# Mutating a minibinder against kinesin light chain

The target is kinesin light chain from Didymodactylos carnosus, possibly a single domain of it.

Target sequence: MGDYSKALSYYEKARELQLKTLEPNHPSVATTYNNLGIVYSDMGDYSKALSYYEKTLELQLKTLGPNHPSVATTYNNLGNVYSDIGDCSKALSYYEKALAVMRISLPATHPSINACERAAADMSKKLMRRS

Starting binder: DEERERFLELLRRIADGEADSITEEDLEAFEAILDDPDKLDVIAEEVAKDPALREAIIKLAYALAEKARKEGEKARFN

A model of the two together, with the target as the first chain:
């Protein structure tokens, strides 16, 4: 608990430093938001994890555009959180969004595409098994 | 003061590409700075003047946060 609390505090200080030293919409701020989402996901605070990934996505869409590979990464992270929650339907939806962006922004053989396809397939299998 | 100047020297070392030389002592020194808002504000003003120092301090913050995250992960399994 204390180590996660420290990690959160340090990422918040990074965000504060970025806002003091960079423009508020600088793309690197999305990196900090993404990292906060990861920490909250590790803690099992999925509500906060989703909130930070949504902030990440909002900034990335504004500054990089909808077809940038970083947007795909954020969609994949959202998929992972919904998978951990057990909402396989939403997880699959976000993995499919991630794949749509990856396929137009990365080479077809990119390892991220394969990894995300496996995650989507796993969610599909889980959805087919449900009564 | 002396603590601030030592920390700025650390940032310059990181900015010069010595990121793989970040020590536990370096992280502890940075942690002390982060825990004091007045020191942090002064440091932020100094680094805002130099793009390389701005990038270095963010790298250091990520390193410290990642270390803390990994320790939290270990505690969860123990």
């Amino acid at each position: 608990m204390g180590d996660y609390s420290k990690a959160l505090s340090y990422y918040e200080k990074a965000r504060e430093l970025q806002l003091k030293t960079l423009e508020p919409n600088h793309p690197s701020v999305a990196t900090t938001y993404n990292n906060l989402g990861i920490v909250y996901s590790d803690m099992g605070d999925y509500s906060k994890a989703l909130s930070y990934y949504e902030k990440t996505l909002e900034l990335q869409l504004k500054t990089l555009g909808p077809n940038h590979p970083s947007v795909a990464t954020t969609y994949n992270n959202l998929g992972n959180v919904y998978s951990d929650i057990g909402d396989c339907s939403k997880a699959l939806s976000y993995y499919e969004k991630a794949l749509a962006v990856m396929r137009i922004s990365l080479p077809a053989t990119h390892p991220s595409i394969n990894a995300c396809e496996r995650a989507a397939a796993d969610m599909s299998k889980k959805l087919m098994r449900r009564s | 003061d002396e603590e601030r100047e030592r920390f700025l020297e650390l940032l310059r070392r990181i900015a010069d590409g010595e990121a793989d030389s970040i020590t536990e002592e370096d992280l502890e020194a940075f942690e002390a700075i982060l825990d004091d808002p007045d020191k942090l504000d002064v440091i932020a003003e100094e680094v805002a003047k130099d793009p390389a120092l701005r990038e270095a301090i963010i790298k250091l913050a990520y390193a410290l946060a990642e270390k803390a995250r990994k320790e939290g992960e270990k505690a969860r399994f123990n």

Every structure and effect described here comes from a computer prediction of the interface, not from measurement.

## 1. L40K

L40, on binder helix 3, just grazes the target's K13, E16 and L17. Lysine here is predicted to weaken binding, so the starting design remains the template. The mutant cannot be placed reliably, leaving repulsion from target K13 as only a possible cause.

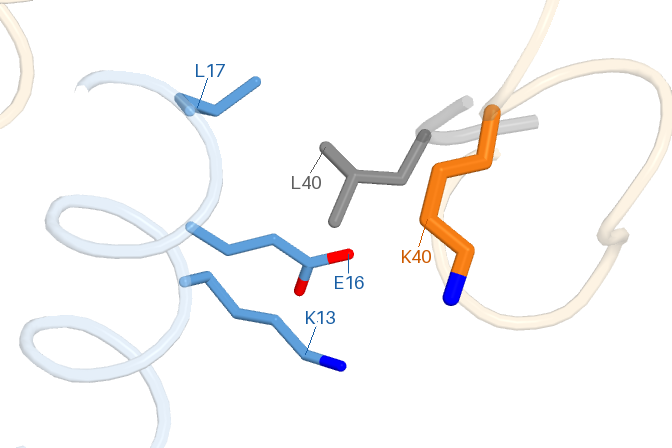
L40K laid onto the template's pose near target K13, E16 and L17, with the old side chain gray, the new one orange and target residues blue. Throughout, dashed lines are the polar contacts of just the one model drawn; only those that persist from model to model count as bonds in the text.

## 2. E31Q+R54L+A68M+R69E

Binder E31 pairs with target K6 and hydrogen-bonds to Y10, while R54 bonds to the backbone of target T21. A68 rests against target K6, A7 and Y10, and R69 forms a salt bridge with target D42.

The design ranks worse and has no dependable pose. Giving up both salt bridges, and pointing an acid toward target D42, is a plausible cost.

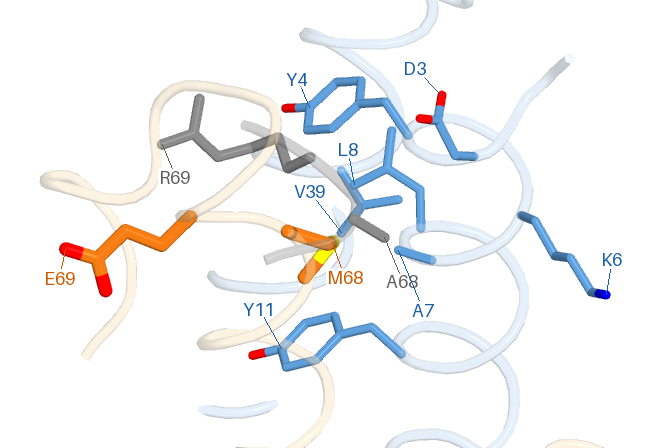
A68M and R69E among target Y4, K6, A7, Y11 and V39.

## 3. A61V

A61, on binder helix 4, touches only target A14. Valine comes out ahead in the prediction and enters the template. It keeps that contact and also reaches target Y10, so its extra methyl groups probably fill spare hydrophobic space between the helices.

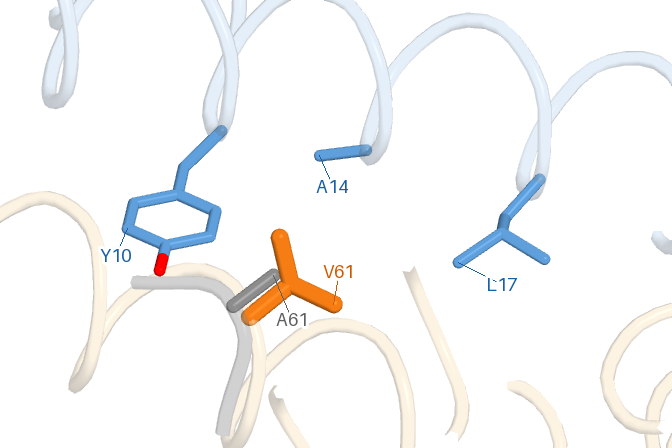
A61V beside target Y10, A14 and L17.

## 4. R54Q+Y62I+R69E+E73D

Binder Y62 lies against target Y11, A14, T31 and T32, with hydrogen bonds to Q18 and T32. R54 holds target T21, R69 pairs with target D42, and E73 sits close to that same acid.

This combination falls behind the template in the prediction, and its placement is uncertain. Losing the tyrosine's contacts or reversing the charge at 69 could each contribute.

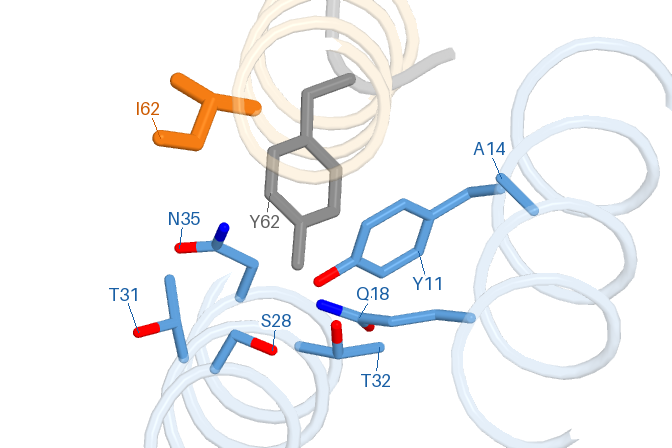
Y62I with target Y11, A14, Q18, T31 and T32.

## 5. A44D+Y62Q+A68N+G72M

Binder A44 lightly brushes target T21, as G72 does target D3 and Y4. Y62 spans the target surface from Y11 to T32, and A68 meets target K6 and A7.

The design ranks far worse. There is no trustworthy pose to inspect, but the new polar groups may lose water at the interface without finding partners.

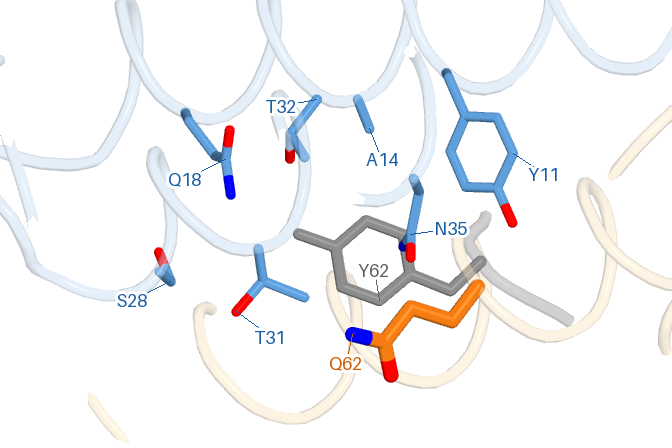
Y62Q laid onto the template's pose, near target Y11, Q18 and T32.

## 6. A44L+R54A+I57L+A65G

Binder A44 skims target T21, whose backbone accepts a hydrogen bond from R54. I57 leans on target L17, and A65 on target Y10 and Y11.

These mutations are predicted to strengthen binding greatly, and all four pass into the template. L44 and L57 both contact target L17, A54 settles against target L22, and G65 makes only glancing contact. Binder E55 gains a hydrogen bond to target H26, and the E66 backbone gains one to target Y11. Smaller residues at 54 and 65 may let helix 4 sit closer while the leucines bury a hydrophobic patch, though no single mutation can be credited.

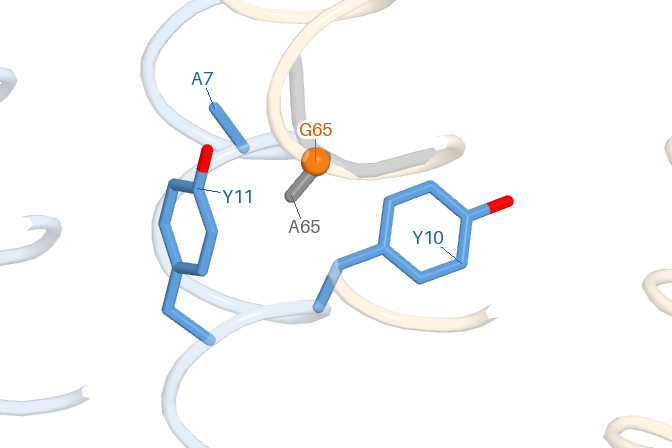
A65G facing target A7, Y10 and Y11.

## 7. E31N+Y62F+L64M+R69M

Binder E31 and R69 form salt bridges with target K6 and D42, respectively. Y62 hydrogen-bonds to target Q18, S28 and T32, and L64 touches target Y10.

The ranking hardly moves, and the template stays. N31 still bonds to target Y10, M64 still touches it, and F62 and M69 preserve much of the earlier packing. The two salt bridges and the tyrosine hydroxyl seem dispensable in this setting, although gains and losses could be cancelling.

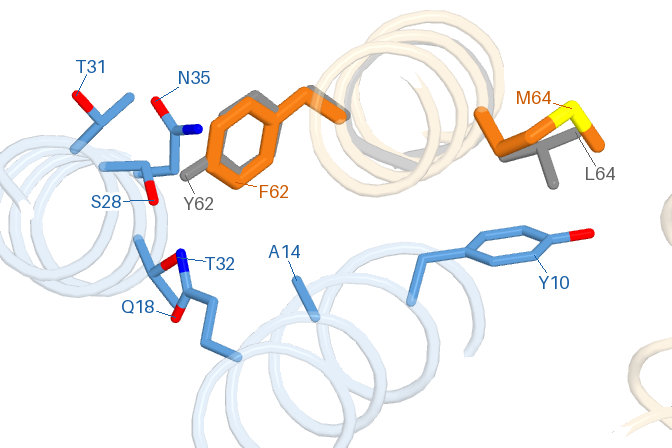
Y62F and L64M with target Y10, A14, Q18, S28 and T32.

## 8. P51E+Y62E+G72V

Binder P51 has only marginal contact with target L22, and G72 with target D3 and Y4. Y62 covers target Y11, A14, T31 and T32.

The design ranks better and becomes the template. E51 hydrogen-bonds to target H26, and V72 lies across target G2, D3 and Y4. E62 covers less surface than tyrosine but still touches target Y11 and bonds to T32. Binder E71 is no longer close to target D3, though E73 now approaches the like-charged target D42. The gain plausibly comes from better contact toward both ends of helix 4, but the mutations are not tested separately.

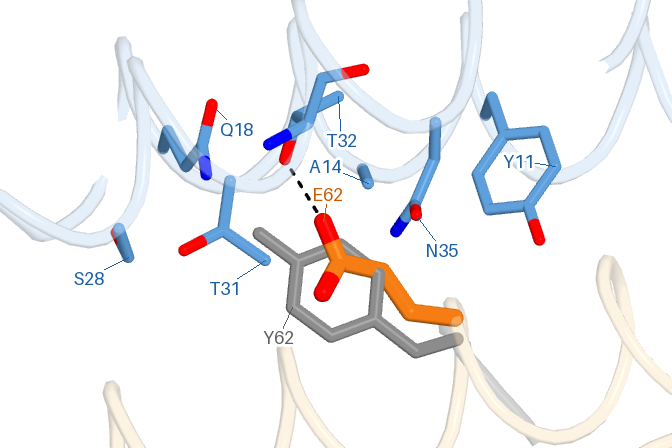
Y62E near target Y11, Q18, T31 and T32.

## 9. E66A

Binder E66 hydrogen-bonds to target Y11 through its backbone. Alanine leaves predicted binding essentially unchanged and is not adopted. The bond survives, as expected for an interaction that needs no side chain.

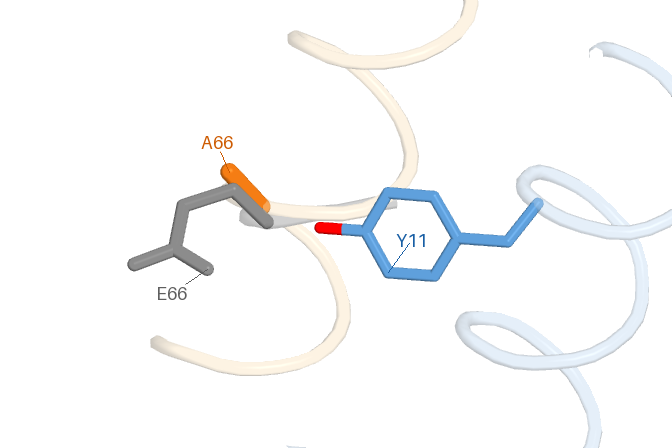
E66A beside target Y11.

## 10. L11I

L11, on binder helix 1, has no consistent contact with the target. Isoleucine ranks level with the template, which is retained. It makes no lasting contact either, and the fold presumably tolerates so conservative a swap.

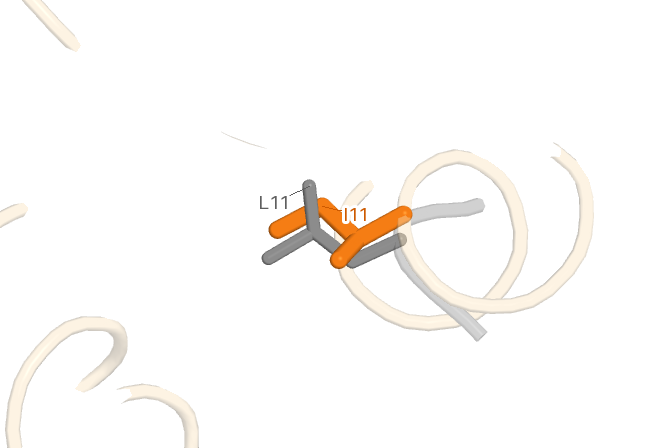
L11I, with no target residue near enough to draw.

## 11. E55Y+V61P+E62Q+L64T

Binder E55 bonds to target H26, and E62 to target T32. V61 nestles among target Y10, K13 and A14, with L64 also against that tyrosine.

Predicted binding weakens sharply, and no reliable pose emerges. Proline lacks the amide hydrogen a helix needs, so distortion of helix 4 is a reasonable suspect, though the other mutations may share the blame.

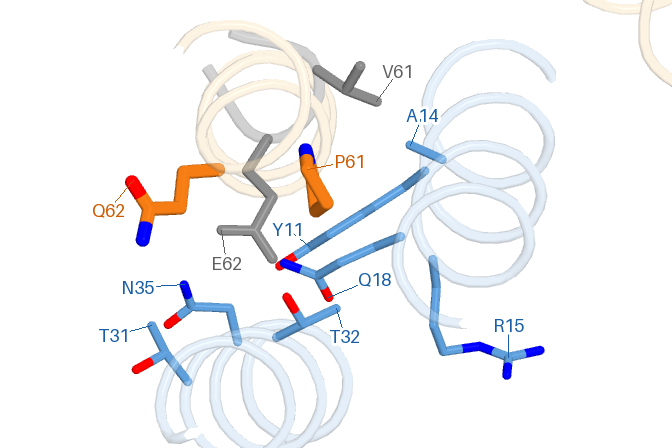
V61P and E62Q with target Y11, A14, Q18 and T32.

## 12. A48S+I58Y+V61P+R76K

Binder A48 grazes target T21, and R76 hydrogen-bonds to target Y4. Between them, I58 contacts target A14, L17 and Q18, and V61 contacts target Y10, K13 and A14.

This design comes out behind in the prediction. The binder docks differently, with Y58 at target L22 and H26, P61 on the patch that I58 occupies in the template, and K76 paired with target D42. S48 has no steady partner. A bulky ring and a proline may be incompatible with the original fit.

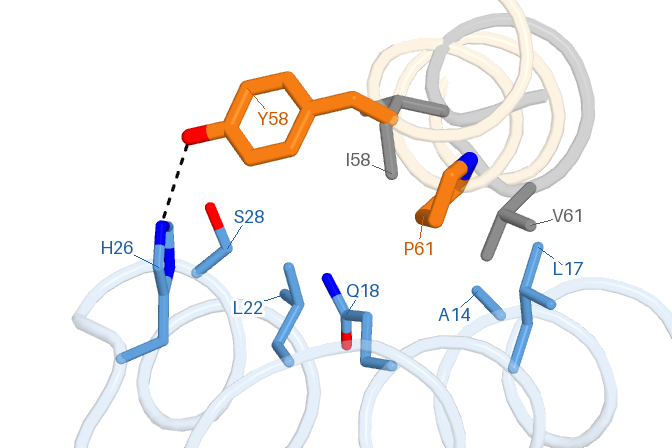
I58Y and V61P near target A14, L17, Q18, L22 and H26, with the template laid onto the mutant's pose.

## 13. E31D+L44F+E55R+V61T

Binder E31 pairs with target K6, L44 covers target L17, and E55 bonds to target H26. V61 sits against target Y10, K13 and A14.

The prediction puts this design far behind. The shorter D31 retains target Y10 but loses the salt bridge, and R55 touches target L22 and H26 without a hydrogen bond. F44 extends to target K20, while T61 keeps valine's neighbours. Burying a hydroxyl at 61 or losing the bond to target H26 may matter. The salt bridge alone is a poor explanation, since design 7 does without it.

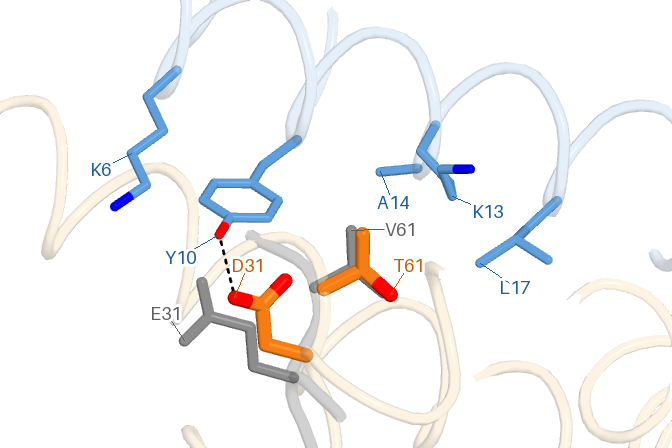
V61T and E31D with target K6, Y10, K13 and A14.

## 14. E51D

Binder E51 touches target H26 and hydrogen-bonds to it. Shortening it to aspartate makes no appreciable difference to the ranking, so the template keeps glutamate. D51 contacts target L22 instead, suggesting that this hydrogen bond contributes little or is easily compensated.

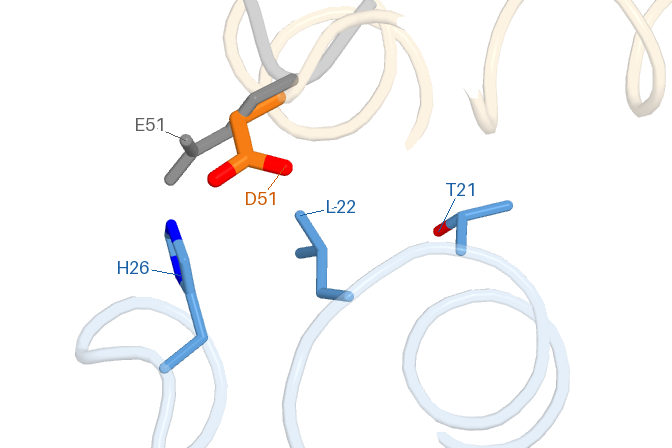
E51D near target T21, L22 and H26.

## 15. E51R+V61E+E66P+R69E

Binder E51 bonds to target H26, and the E66 backbone to target Y11. V61 fills the space by target Y10 and A14, while R69 lies over target Y4, I38 and V39 and pairs with D42.

Binding is predicted to weaken greatly. The pose shifts, taking E61 toward target Q18, where it finds a hydrogen bond. R51 and P66 have no lasting contacts, and E69 only skims target Y11. New salt bridges from binder D35 and D41 to target K13 and K20 do not make up the loss. A charge in a hydrophobic site, a helical proline and a reversed charge at 69 are all plausible causes.

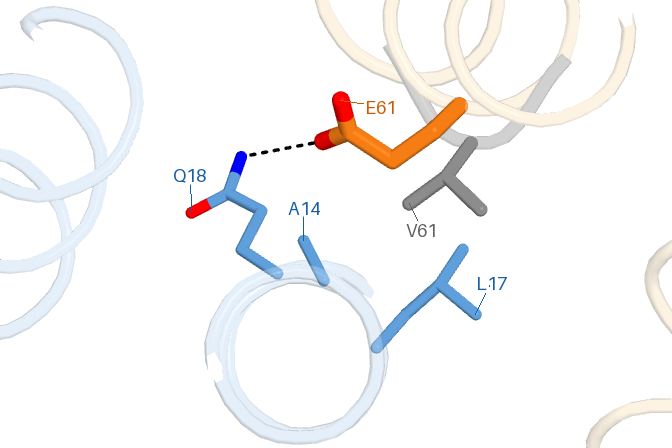
V61E by target A14, L17 and Q18, with the template laid onto the mutant's pose.

## 16. L44V+I58E+V72H

Binder L44 and I58 share target L17, with I58 also reaching target A14 and Q18. V72 covers target G2, D3 and Y4.

The result ranks far below the template. The binder slides, placing V44 on target K20 and T21, E58 on target L22, and H72 in a hydrogen bond with target D42. Binder E31 loses its bonds to target K6 and Y10. The hydrophobic patch around target L17 probably suits a carboxylate poorly, though that mutation is not isolated.

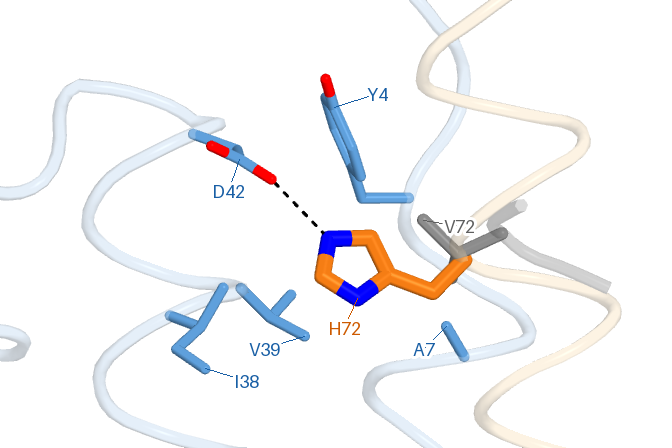
V72H near target Y4, I38, V39 and D42, with the template laid onto the mutant's pose.

## 17. A54I+I58L+E62M

Binder A54 touches target L22, I58 lies on target A14, L17 and Q18, and E62 hydrogen-bonds to target T32.

Together the mutations are predicted to weaken binding. I54 adds target T21, L58 keeps the same partners, and M62 meets target Y11, T31 and T32 without hydrogen bonds. Those bonds are unlikely to be the whole story, because F62 also lacks them in design 7. Extra bulk at 54 may hold the helix away from the target.

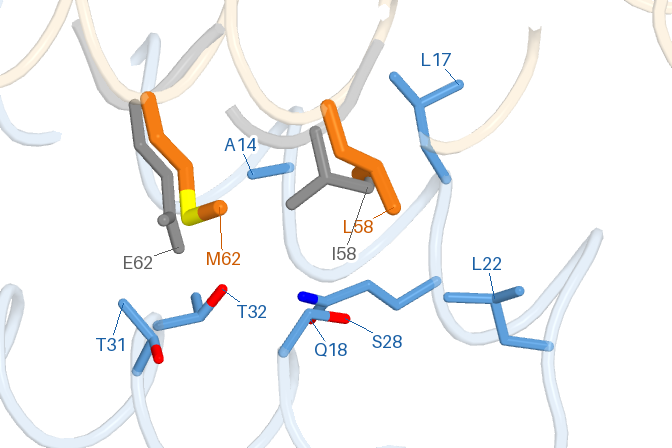
E62M and I58L with target A14, L17, Q18, T31 and T32.

## 18. R76S

Near the binder's C terminus, R76 hydrogen-bonds to target Y4. Serine comes out about even in the prediction and is not carried forward. It has no persistent target contact, so the arginine's bond appears to be peripheral.

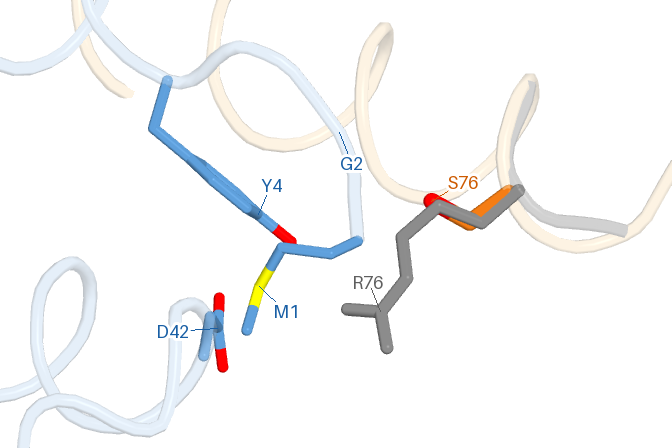
R76S near target M1, G2, Y4 and D42.

## 19. E24D+I58V+V72A

Binder E24 makes no regular contact with the target. I58 touches target A14, L17 and Q18, and V72 touches target G2, D3 and Y4.

Predicted binding is much the same, and the template stands. D24 stays out of the interface, V58 retains only target Q18, and A72 keeps all of valine's partners. New contacts from binder A54 to target T21 and from E66 to target Y11 may offset the lost packing.

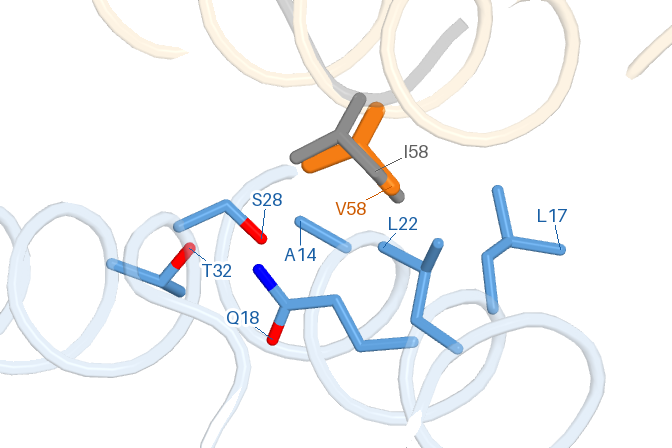
I58V beside target A14, L17, Q18 and L22.

## The final design and what the target favors

The best design is design 8, which ranks far better than the start and has a confidently predicted interface. It carries A44L+P51E+R54A+I57L+A61V+Y62E+A65G+G72V.

Final binder: DEERERFLELLRRIADGEADSITEEDLEAFEAILDDPDKLDVILEEVAKDEALAEALIKLVEALGEKARKEVEKARFN

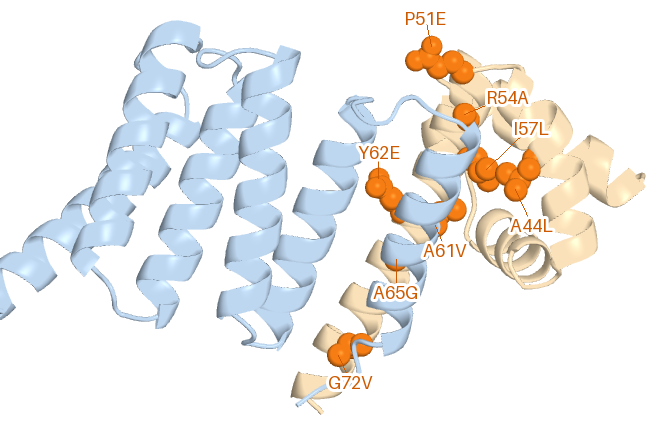
The final complex, with the target pale blue, the binder pale orange and side chains that differ from the start as orange spheres.

The predictions favor an unbroken helix 4 lying close against target Y10, Y11, A14 and L17. The clearest preference is for a compact hydrophobic residue at binder position 61, where valine alone improves on alanine. Aliphatic side chains at 44, 57 and 58 surround target L17, and small residues at 54 and 65 appear to allow a close approach, although this evidence comes from combined mutations. Binder E31, L34 and L64 flank target Y10.

Other binder positions allow more choice. Position 62 accommodates glutamate or an aromatic ring near target T32, and 69 takes a long arginine or methionine over target Y4 and V39. Valine or alanine at 72 covers the target's N-terminal loop, and glutamate at 55 supplies a hydrogen bond to target H26. The single swaps at binder positions 11, 51, 66 and 76 matter little.

The predictions disfavor combinations that put proline or a polar residue at 61, tyrosine or glutamate at 58, or an acid at 69 beside target D42. New polar contacts do not rescue designs that slip out of the central hydrophobic fit.